# Side-chain substitutions in a minibinder against a GIY-YIG nuclease family protein

The target was a GIY-YIG nuclease family protein from Planctomycetota, possibly a single domain of it. Its binding site combined strands bearing exposed hydrophobic side chains, a glutamate-rich helical region and the neighbouring loops.

Target sequence: MFIQTESKAQGWRAVAILEGRGECLLYVGRSSTHVRGEYLEAYAELLEDDEKEACTAIHLQQWQGTPDAGRWQTKNELRVPERAKLARVA

The binder had 92 residues and faced the site mainly through helices 1 and 4.

Starting binder sequence: SKSHSLIVRMVERVARFIREEFRDLGVSEEDSDRFLKKFVEKGIAAFESEELAEEFQSFVKEGMDELVEKYGEERLGEFGAYVIMIAAARVQ

Computed backbone of the complex, before any changes:
């Protein structure tokens, strides 16, 4: 039987909050600096235009607890890229 | 609720991150392919129910335990725990 993972594990992630669709994981990494540096590319690659329009927030979260018994805790909000094209044309 | 295509895109990006870390840590491409093919399949399925999410978590834990045994705790122990943590986040 494998041991439960009782040691603390450090993890960071960026999650997009999509109105009406829940949370979308954009990026996960070992440090907040890495997540802050990478989440915009993930946002551009992962989300389609309607999903970006639904995005009301992006949260930077840190894992609190053991790997199998912890919770993600929001530590900060990250900038949500501005949607210039569709909002301006009409 | 998330669309299926969004779920697939999310899981595949996480798998890409894990593959890059496995490569840096010296896990063979064969072992990486074997683990990550199932990771993607079960990771996508995990969004369908709590039962499938628990199956995904069990698969990830068992799979990482096997890789840690093969490659050594010094090399993979910390990252293995991190991968297990990623899989647990799918339950929420």
């Amino acid at each position: 039987m494998f041991i439960q993972t009782e040691s603390k594990a450090q993890g960071w992630r960026a999650v997009a909050i999509l109105e009406g669709r829940g949370e979308c994981l954009l990026y996960v990494g070992r440090s907040s600096t890495h997540v802050r540096g990478e989440y915009l590319e993930a946002y551009a690659e992962l989300l389609e235009d309607d999903e970006k329009e639904a995005c009301t927030a992006i949260h930077l979260q840190q894992w609190q607890g053991t790997p199998d018994a912890g919770r993600w805790q929001t530590k900060n909000e990250l900038r949500v890229p501005e949607r210039a094209k569709l909002a301006r044309v009409a | 609720s998330k669309s299926h295509s969004l779920i697939v895109r999310m899981v595949e990006r996480v798998a890409r991150f894990i593959r890059e870390e496995f490569r840096d840590l010296g896990v063979s491409e064969e072992d990486s392919d074997r683990f990550l093919k199932k990771f993607v399949e079960k990771g996508i399925a995990a969004f369908e129910s709590e039962e499938l999410a628990e199956e995904f978590q069990s698969f990830v834990k068992e799979g990482m335990d096997e890789l840690v045994e093969k490659y050594g705790e010094e090399r993979l122990g910390e990252f293995g725990a991190y991968v297990i943590m990623i899989a647990a986040a799918r339950v929420q």

Every structure and every effect on binding described here came from a prediction model, and should be read as a plausible estimate rather than a measurement. Each variant carried substitutions in the binder and was compared with the current lead, the best design up to that point.

Variant 1. L6P replaced a helix 1 leucine that lay against the target's Cys24 and Glu51. The variant ranked worse than the starting design and could not be placed reliably on the target. Proline lacks a backbone amide hydrogen, so it probably disturbed the helix as well as removing leucine's packing.

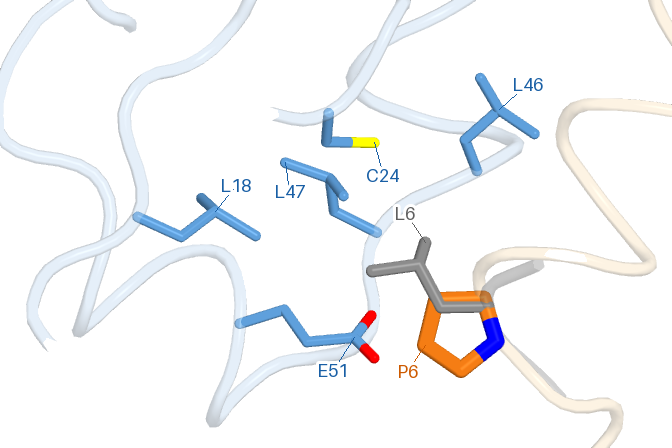
L6P laid onto the earlier pose, with the old side chain gray, the new one orange and target residues, including Cys24 and Glu51, blue. Only one of the repeated predictions is pictured each time, with dashes for its possible hydrogen bonds; a bond that most other predictions lack is treated as absent in the text.

Variant 2. A81I enlarged a helix 4 alanine that touched the target's Pro67. Predicted binding was essentially unchanged, and the starting design remained the lead. Ile81 still met Pro67, while the binder's Met10 and Ala88 gained contacts with target Leu46 and Trp63, respectively. There seemed to be room for extra bulk, but little reward for it.

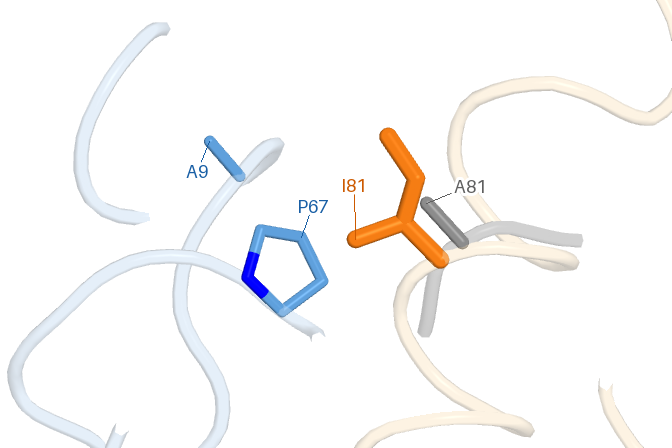
A81I beside the target's Ala9 and Pro67.

Variant 3. R9M changed a helix 1 arginine that formed a salt bridge with target Glu51, hydrogen-bonded to the backbone of Leu46 and rested against Leu46 and Glu48. The substitution was predicted to diminish binding sharply, and no dependable pose emerged. Methionine is long and flexible but uncharged, which suggested that arginine's charged, hydrogen-bonding tip mattered.

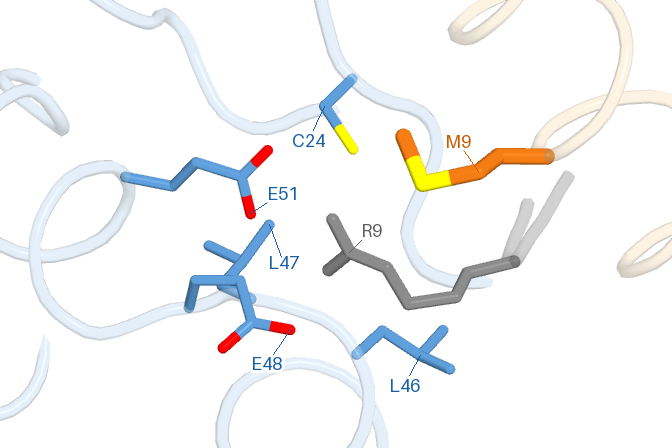
R9M with the target's Leu46, Glu48 and Glu51.

Variant 4. R9F+F79D put an aromatic ring in place of the same arginine and an acid in place of a helix 4 phenylalanine that only grazed target Arg30. The pair ranked far worse, with no trustworthy placement. Losing arginine's polar contacts was a likely cause, although the effect of F79D could not be separated.

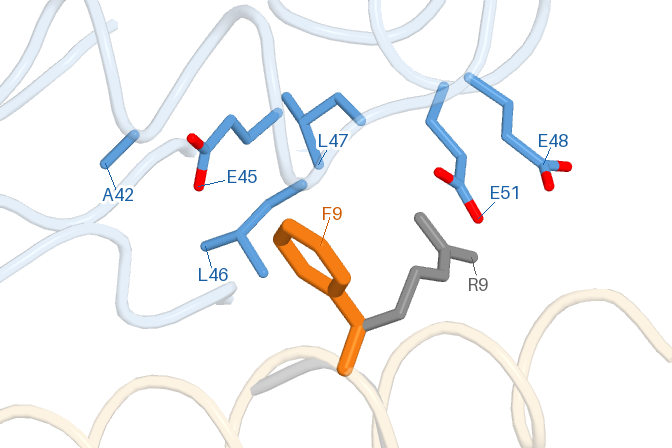
R9F laid onto the earlier pose, near target Leu46, Glu48 and Glu51.

Variant 5. R13T+A81Y altered both interface helices. Binder Arg13 had touched target Ala42 and paired with Glu45, while binder Ala81 had met target Pro67. By the model, this variant was less likely to bind, and its position was uncertain. Threonine's modest helix propensity or tyrosine's bulk could have been responsible.

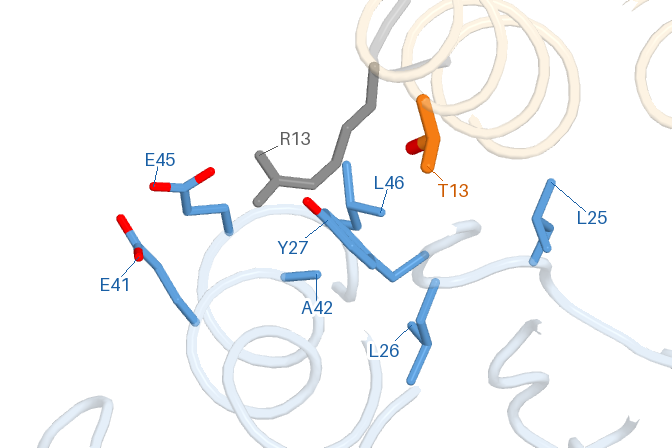
R13T among the target's Glu41, Ala42 and Glu45.

Variant 6. R13E reversed the charge of the binder arginine that paired with target Glu45. It was expected to reduce affinity greatly, and the model found no convincing arrangement. A carboxylate here would face the target's Glu41 and Glu45, so repulsion was a plausible explanation.

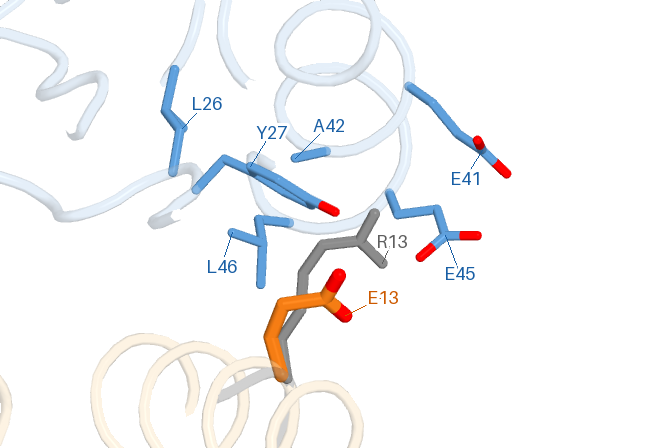
R13E overlaid on the earlier pose, near target Glu41, Ala42 and Glu45.

Variant 7. K2H+L6I changed the binder's Lys2, a loop residue hydrogen-bonded to the backbone of target Glu23, and the leucine beside target Cys24 and Glu51. The combination ranked worse and gave no reliable contacts to inspect. Isoleucine branches closer to the backbone than leucine and may have fitted poorly, but histidine could also have contributed.

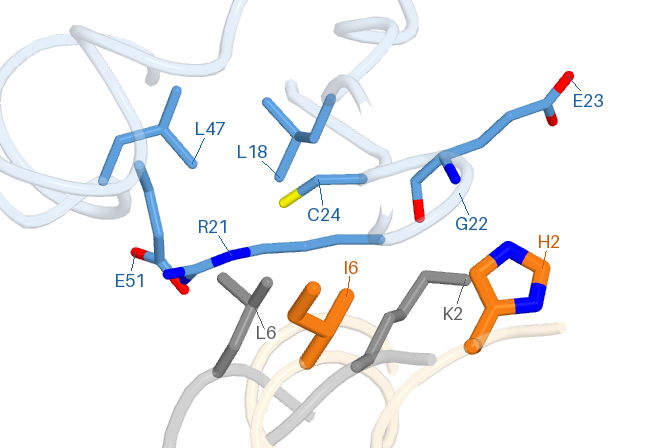
K2H+L6I with the target's Glu23, Cys24 and Glu51.

Variant 8. S3R+I86V lengthened a loop serine that scarcely reached target Glu51 and trimmed a helix 4 isoleucine resting on target Val28. The ranking hardly moved, and neither substitution was kept. Binder Arg3 hydrogen-bonded to the backbone of target Arg21, and binder Val86 retained the Val28 contact. Both effects may have been small, or they may have cancelled.

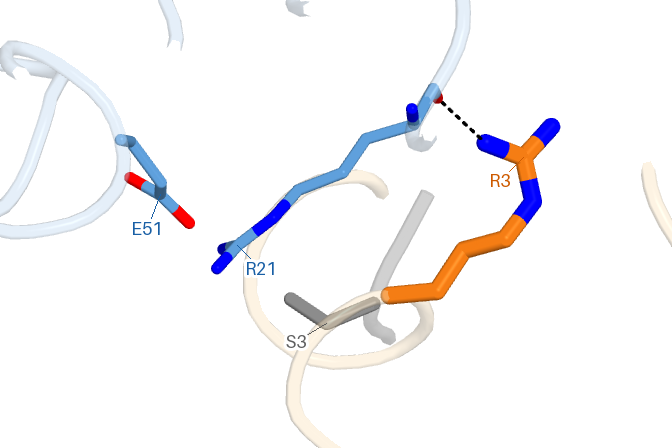
S3R near the target's Arg21 and Glu51.

Variant 9. S1A+L6F replaced the binder's first serine, whose backbone hydrogen-bonded to that of target Gly20, and the leucine against target Cys24 and Glu51. Together they were predicted to destabilize the complex, and the pose was doubtful. Since alanine can make the same backbone bond, the bulky ring was the likelier cause, though it was not tested alone.

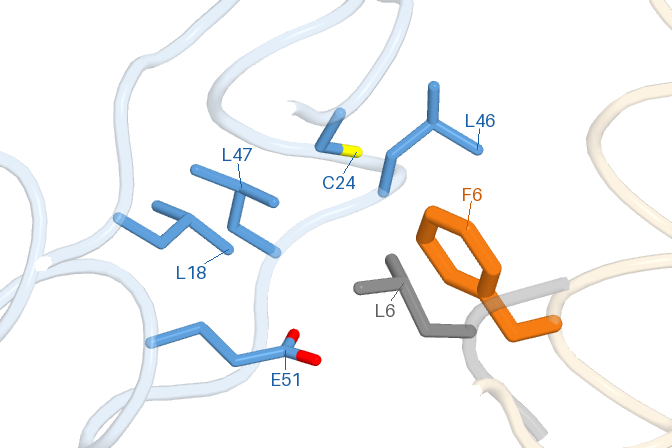
L6F with the target's Leu18, Cys24, Leu47 and Glu51.

Variant 10. I86F exchanged the binder isoleucine on target Val28 for an aromatic residue. Expected affinity stayed about level, leaving the lead unchanged. Phe86 reached both Leu25 and Val28 of the target; elsewhere, binder Glu78 paired with target Arg30 and binder Ala88 met target Trp63. The contacts did not explain why these additions brought no benefit.

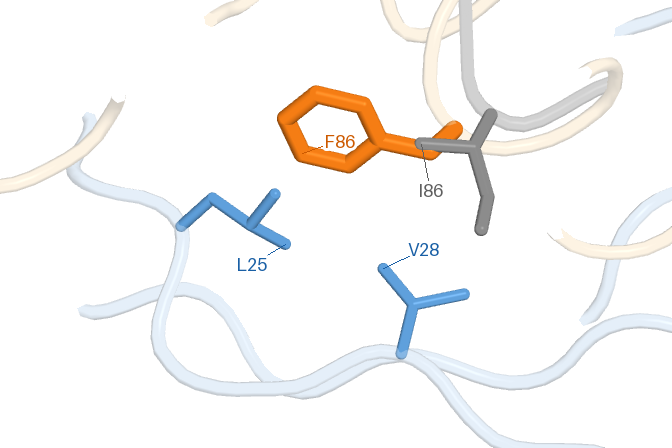
I86F beside the target's Leu25 and Val28.

Variant 11. R9Y+A88W replaced the arginine linked to target Leu46 and Glu51, along with a loop alanine that lightly brushed target Pro67. The model rated this variant much less likely to bind and could not settle on a pose. Tyrosine cannot form arginine's salt bridge, which may have sufficed to explain the drop; tryptophan's share was unknown.

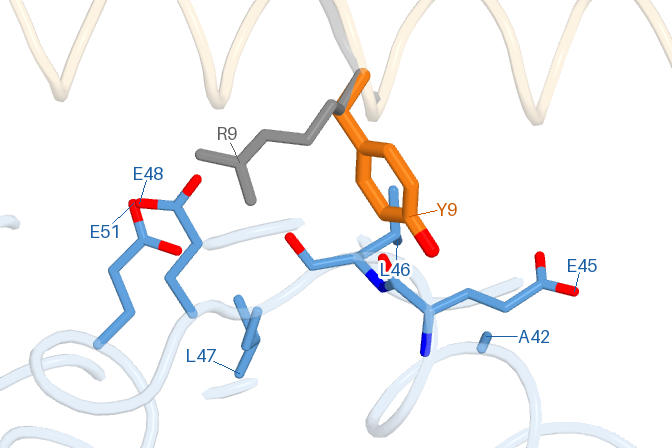
R9Y superimposed on the earlier pose, near target Leu46, Glu48 and Glu51.

Variant 12. R9P put proline at that same helix 1 position, opposite target Leu46, Glu48 and Glu51. It ranked far worse, without a credible binding geometry. Strain in the helix probably compounded the loss of arginine's polar contacts.

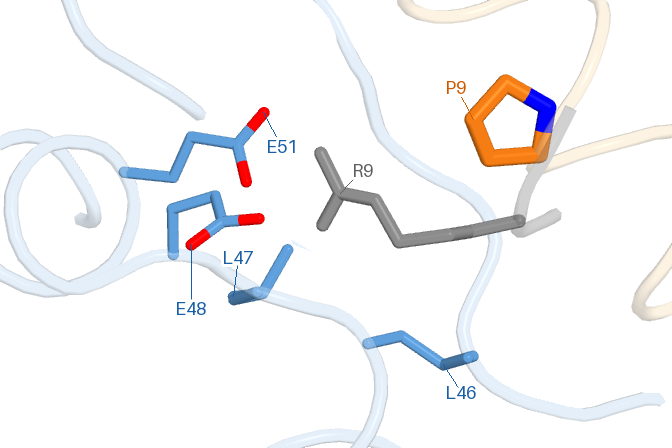
R9P with the target's Leu46, Leu47, Glu48 and Glu51.

Variant 13. A89F enlarged an alanine in the binder's C-terminal loop that touched target Trp72. The substitution was predicted to boost binding, and this variant became the current lead. Phe89 lay against target Leu25 instead. Binder Ala88 now met target Trp63 and made a backbone hydrogen bond to Trp72, while binder Tyr82 gained a hydrogen bond to the backbone of target Arg30. The ring probably covered hydrophobic surface beyond alanine's reach and helped seat the loop.

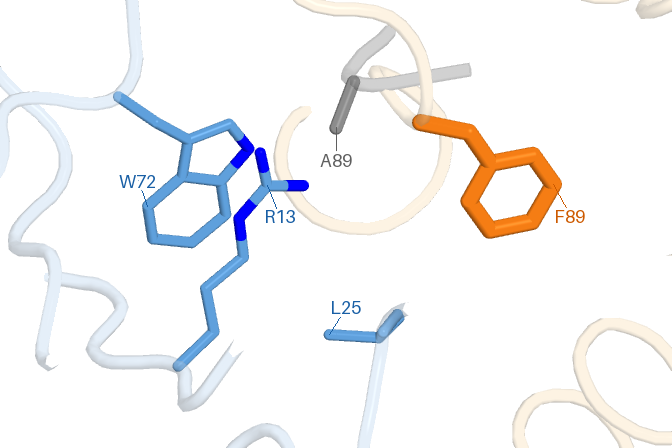
A89F among the target's Arg13, Leu25 and Trp72.

Variant 14. R9Y was made alone on the new lead, where binder Arg9 still engaged target Glu48, Glu51 and the Leu46 backbone. It was expected to reduce affinity severely, and no reliable pose remained. Tyrosine thus carried a large penalty without A88W, supporting the inference that this acidic patch favored a positive hydrogen-bond donor.

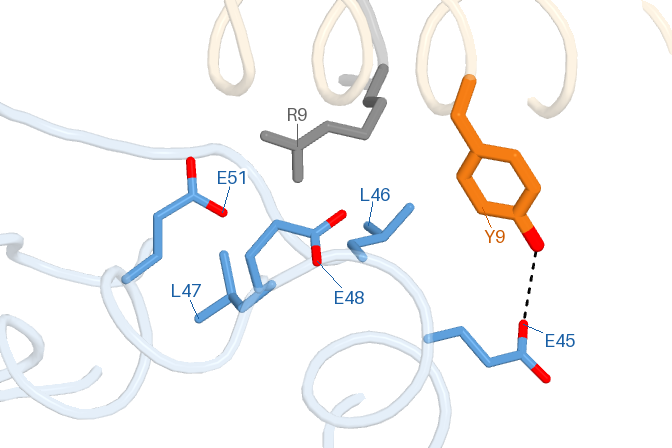
R9Y beside the target's Leu46, Glu48 and Glu51.

Variant 15. L6N swapped the leucine against target Cys24 and Glu51 for a polar residue of similar size. This ranked far worse than the current lead, and its placement was unresolved. An amide is costly to strip of water and probably found little compensation among the nearby target leucines.

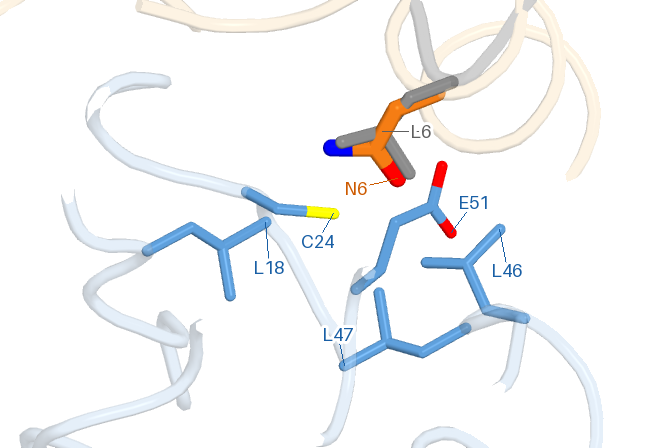
L6N laid onto the earlier pose, near target Leu18, Cys24, Leu46 and Leu47.

Variant 16. K2L replaced the loop lysine, which in the current lead formed a salt bridge with target Asp50. It was predicted to stabilize the complex greatly and was carried forward with A89F. Leu2 nestled along target Arg21, Gly22, Glu23 and Cys24. The backbones of binder Ser1 and Leu2 both hydrogen-bonded to that of Arg21, and binder Leu6 gained contacts with target Leu46 and Leu47. Nonpolar packing apparently anchored the N-terminus better than a flexible charge pair had.

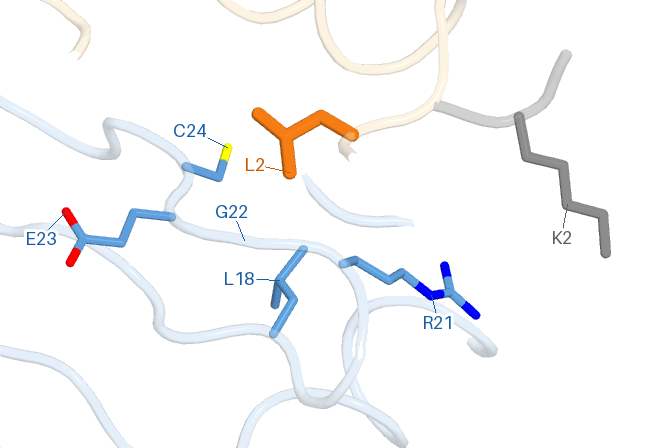
K2L with the old binder laid onto the new pose, beside target Arg21, Gly22, Glu23 and Cys24.

Variant 17. E78D shortened a helix 4 glutamate that paired with target Arg30. Predicted affinity was much the same, and the substitution was not retained. Asp78 made no persistent target contact, and binder Ile84 lost its contact with target Ile3. The salt bridge presumably contributed little, as is common for charge pairs exposed to water.

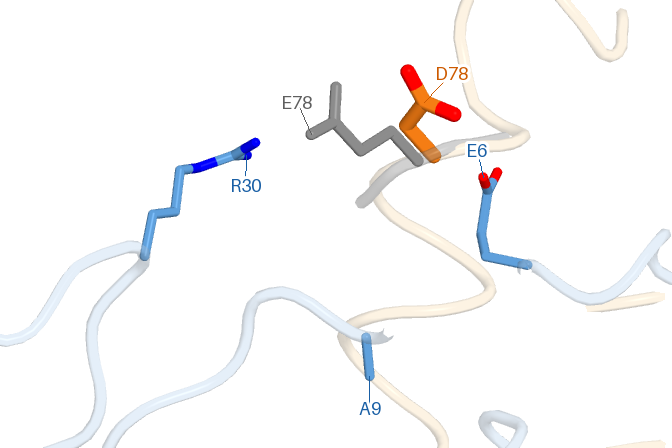
E78D with the target's Glu6, Ala9 and Arg30.

Variant 18. F17M+M85I changed a helix 1 phenylalanine that lacked a stable target contact in the current lead, and a helix 4 methionine lying on target Ala9, Trp63 and Pro67. The pair was expected to enhance affinity, and both joined the lead. Met17 reached target Val28, while Ile85 kept methionine's partners and added target Trp72. Binder Glu21 paired with target Arg30, and binder Val91 met target Trp63 and formed a backbone hydrogen bond with Trp72, although binder Ala88 lost one to target Arg13. A closer fit against the strands seemed likely, but neither substitution could be credited alone.

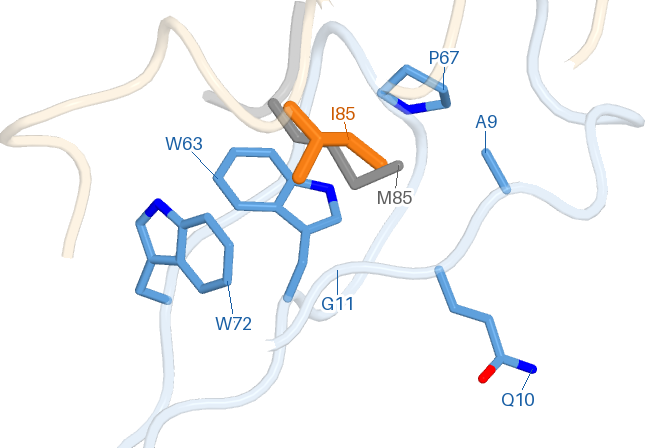
M85I among the target's Ala9, Trp63, Pro67 and Trp72.

Variant 19. R13A truncated the binder arginine that touched target Ala42 and paired with Glu45. The variant ranked about the same, so the lead kept its arginine. Ala13 had no lasting target contact. Binder Ala88 regained its bond to the target's own Arg13, while binder Leu6 and Gln92 lost contacts with target Leu46 and Gln61, respectively. The salt bridge appeared dispensable in this lead, suggesting that R13E had suffered mainly from its added negative charge.

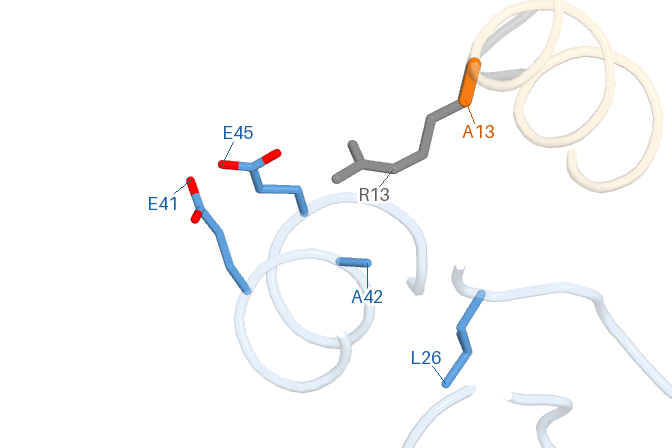
R13A near the target's Glu41, Ala42 and Glu45.

The best design overall was variant 18, carrying K2L+F17M+M85I+A89F. It ranked far better than the start, and its interface was predicted with confidence.

Final binder sequence: SLSHSLIVRMVERVARMIREEFRDLGVSEEDSDRFLKKFVEKGIAAFESEELAEEFQSFVKEGMDELVEKYGEERLGEFGAYVIIIAAFRVQ

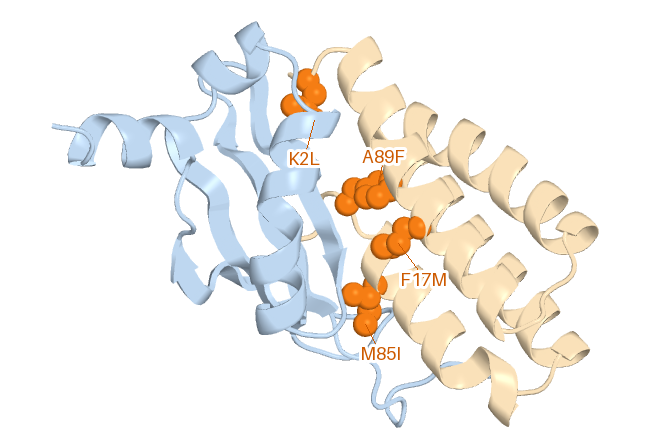
The final complex, with the target pale blue, the binder pale orange and side chains that differ from the start as orange spheres.

Against this target, the predictions favored a binder with arginine at position 9, reaching target Glu51 and the Leu46 backbone, and leucine at position 6, against target Cys24, Leu46 and Leu47. They also favored hydrophobic anchors near both ends of the binder: leucine at position 2 along target Arg21 to Cys24, and phenylalanine at position 89 on target Leu25. Binder Met17 and Ile85 were favored as a pair, covering target Val28 and the Trp63, Pro67 and Trp72 patch.

Binder positions 81 and 86 tolerated some other hydrophobic residues without predicted gain, and the salt bridges from positions 13 and 78 appeared optional. By the model, the things to avoid were an uncharged residue at position 9, a polar one at position 6, proline at either, and an acid at position 13 facing the target's glutamates. Isoleucine and phenylalanine at position 6 also looked unfavorable, though each was tested only alongside another substitution.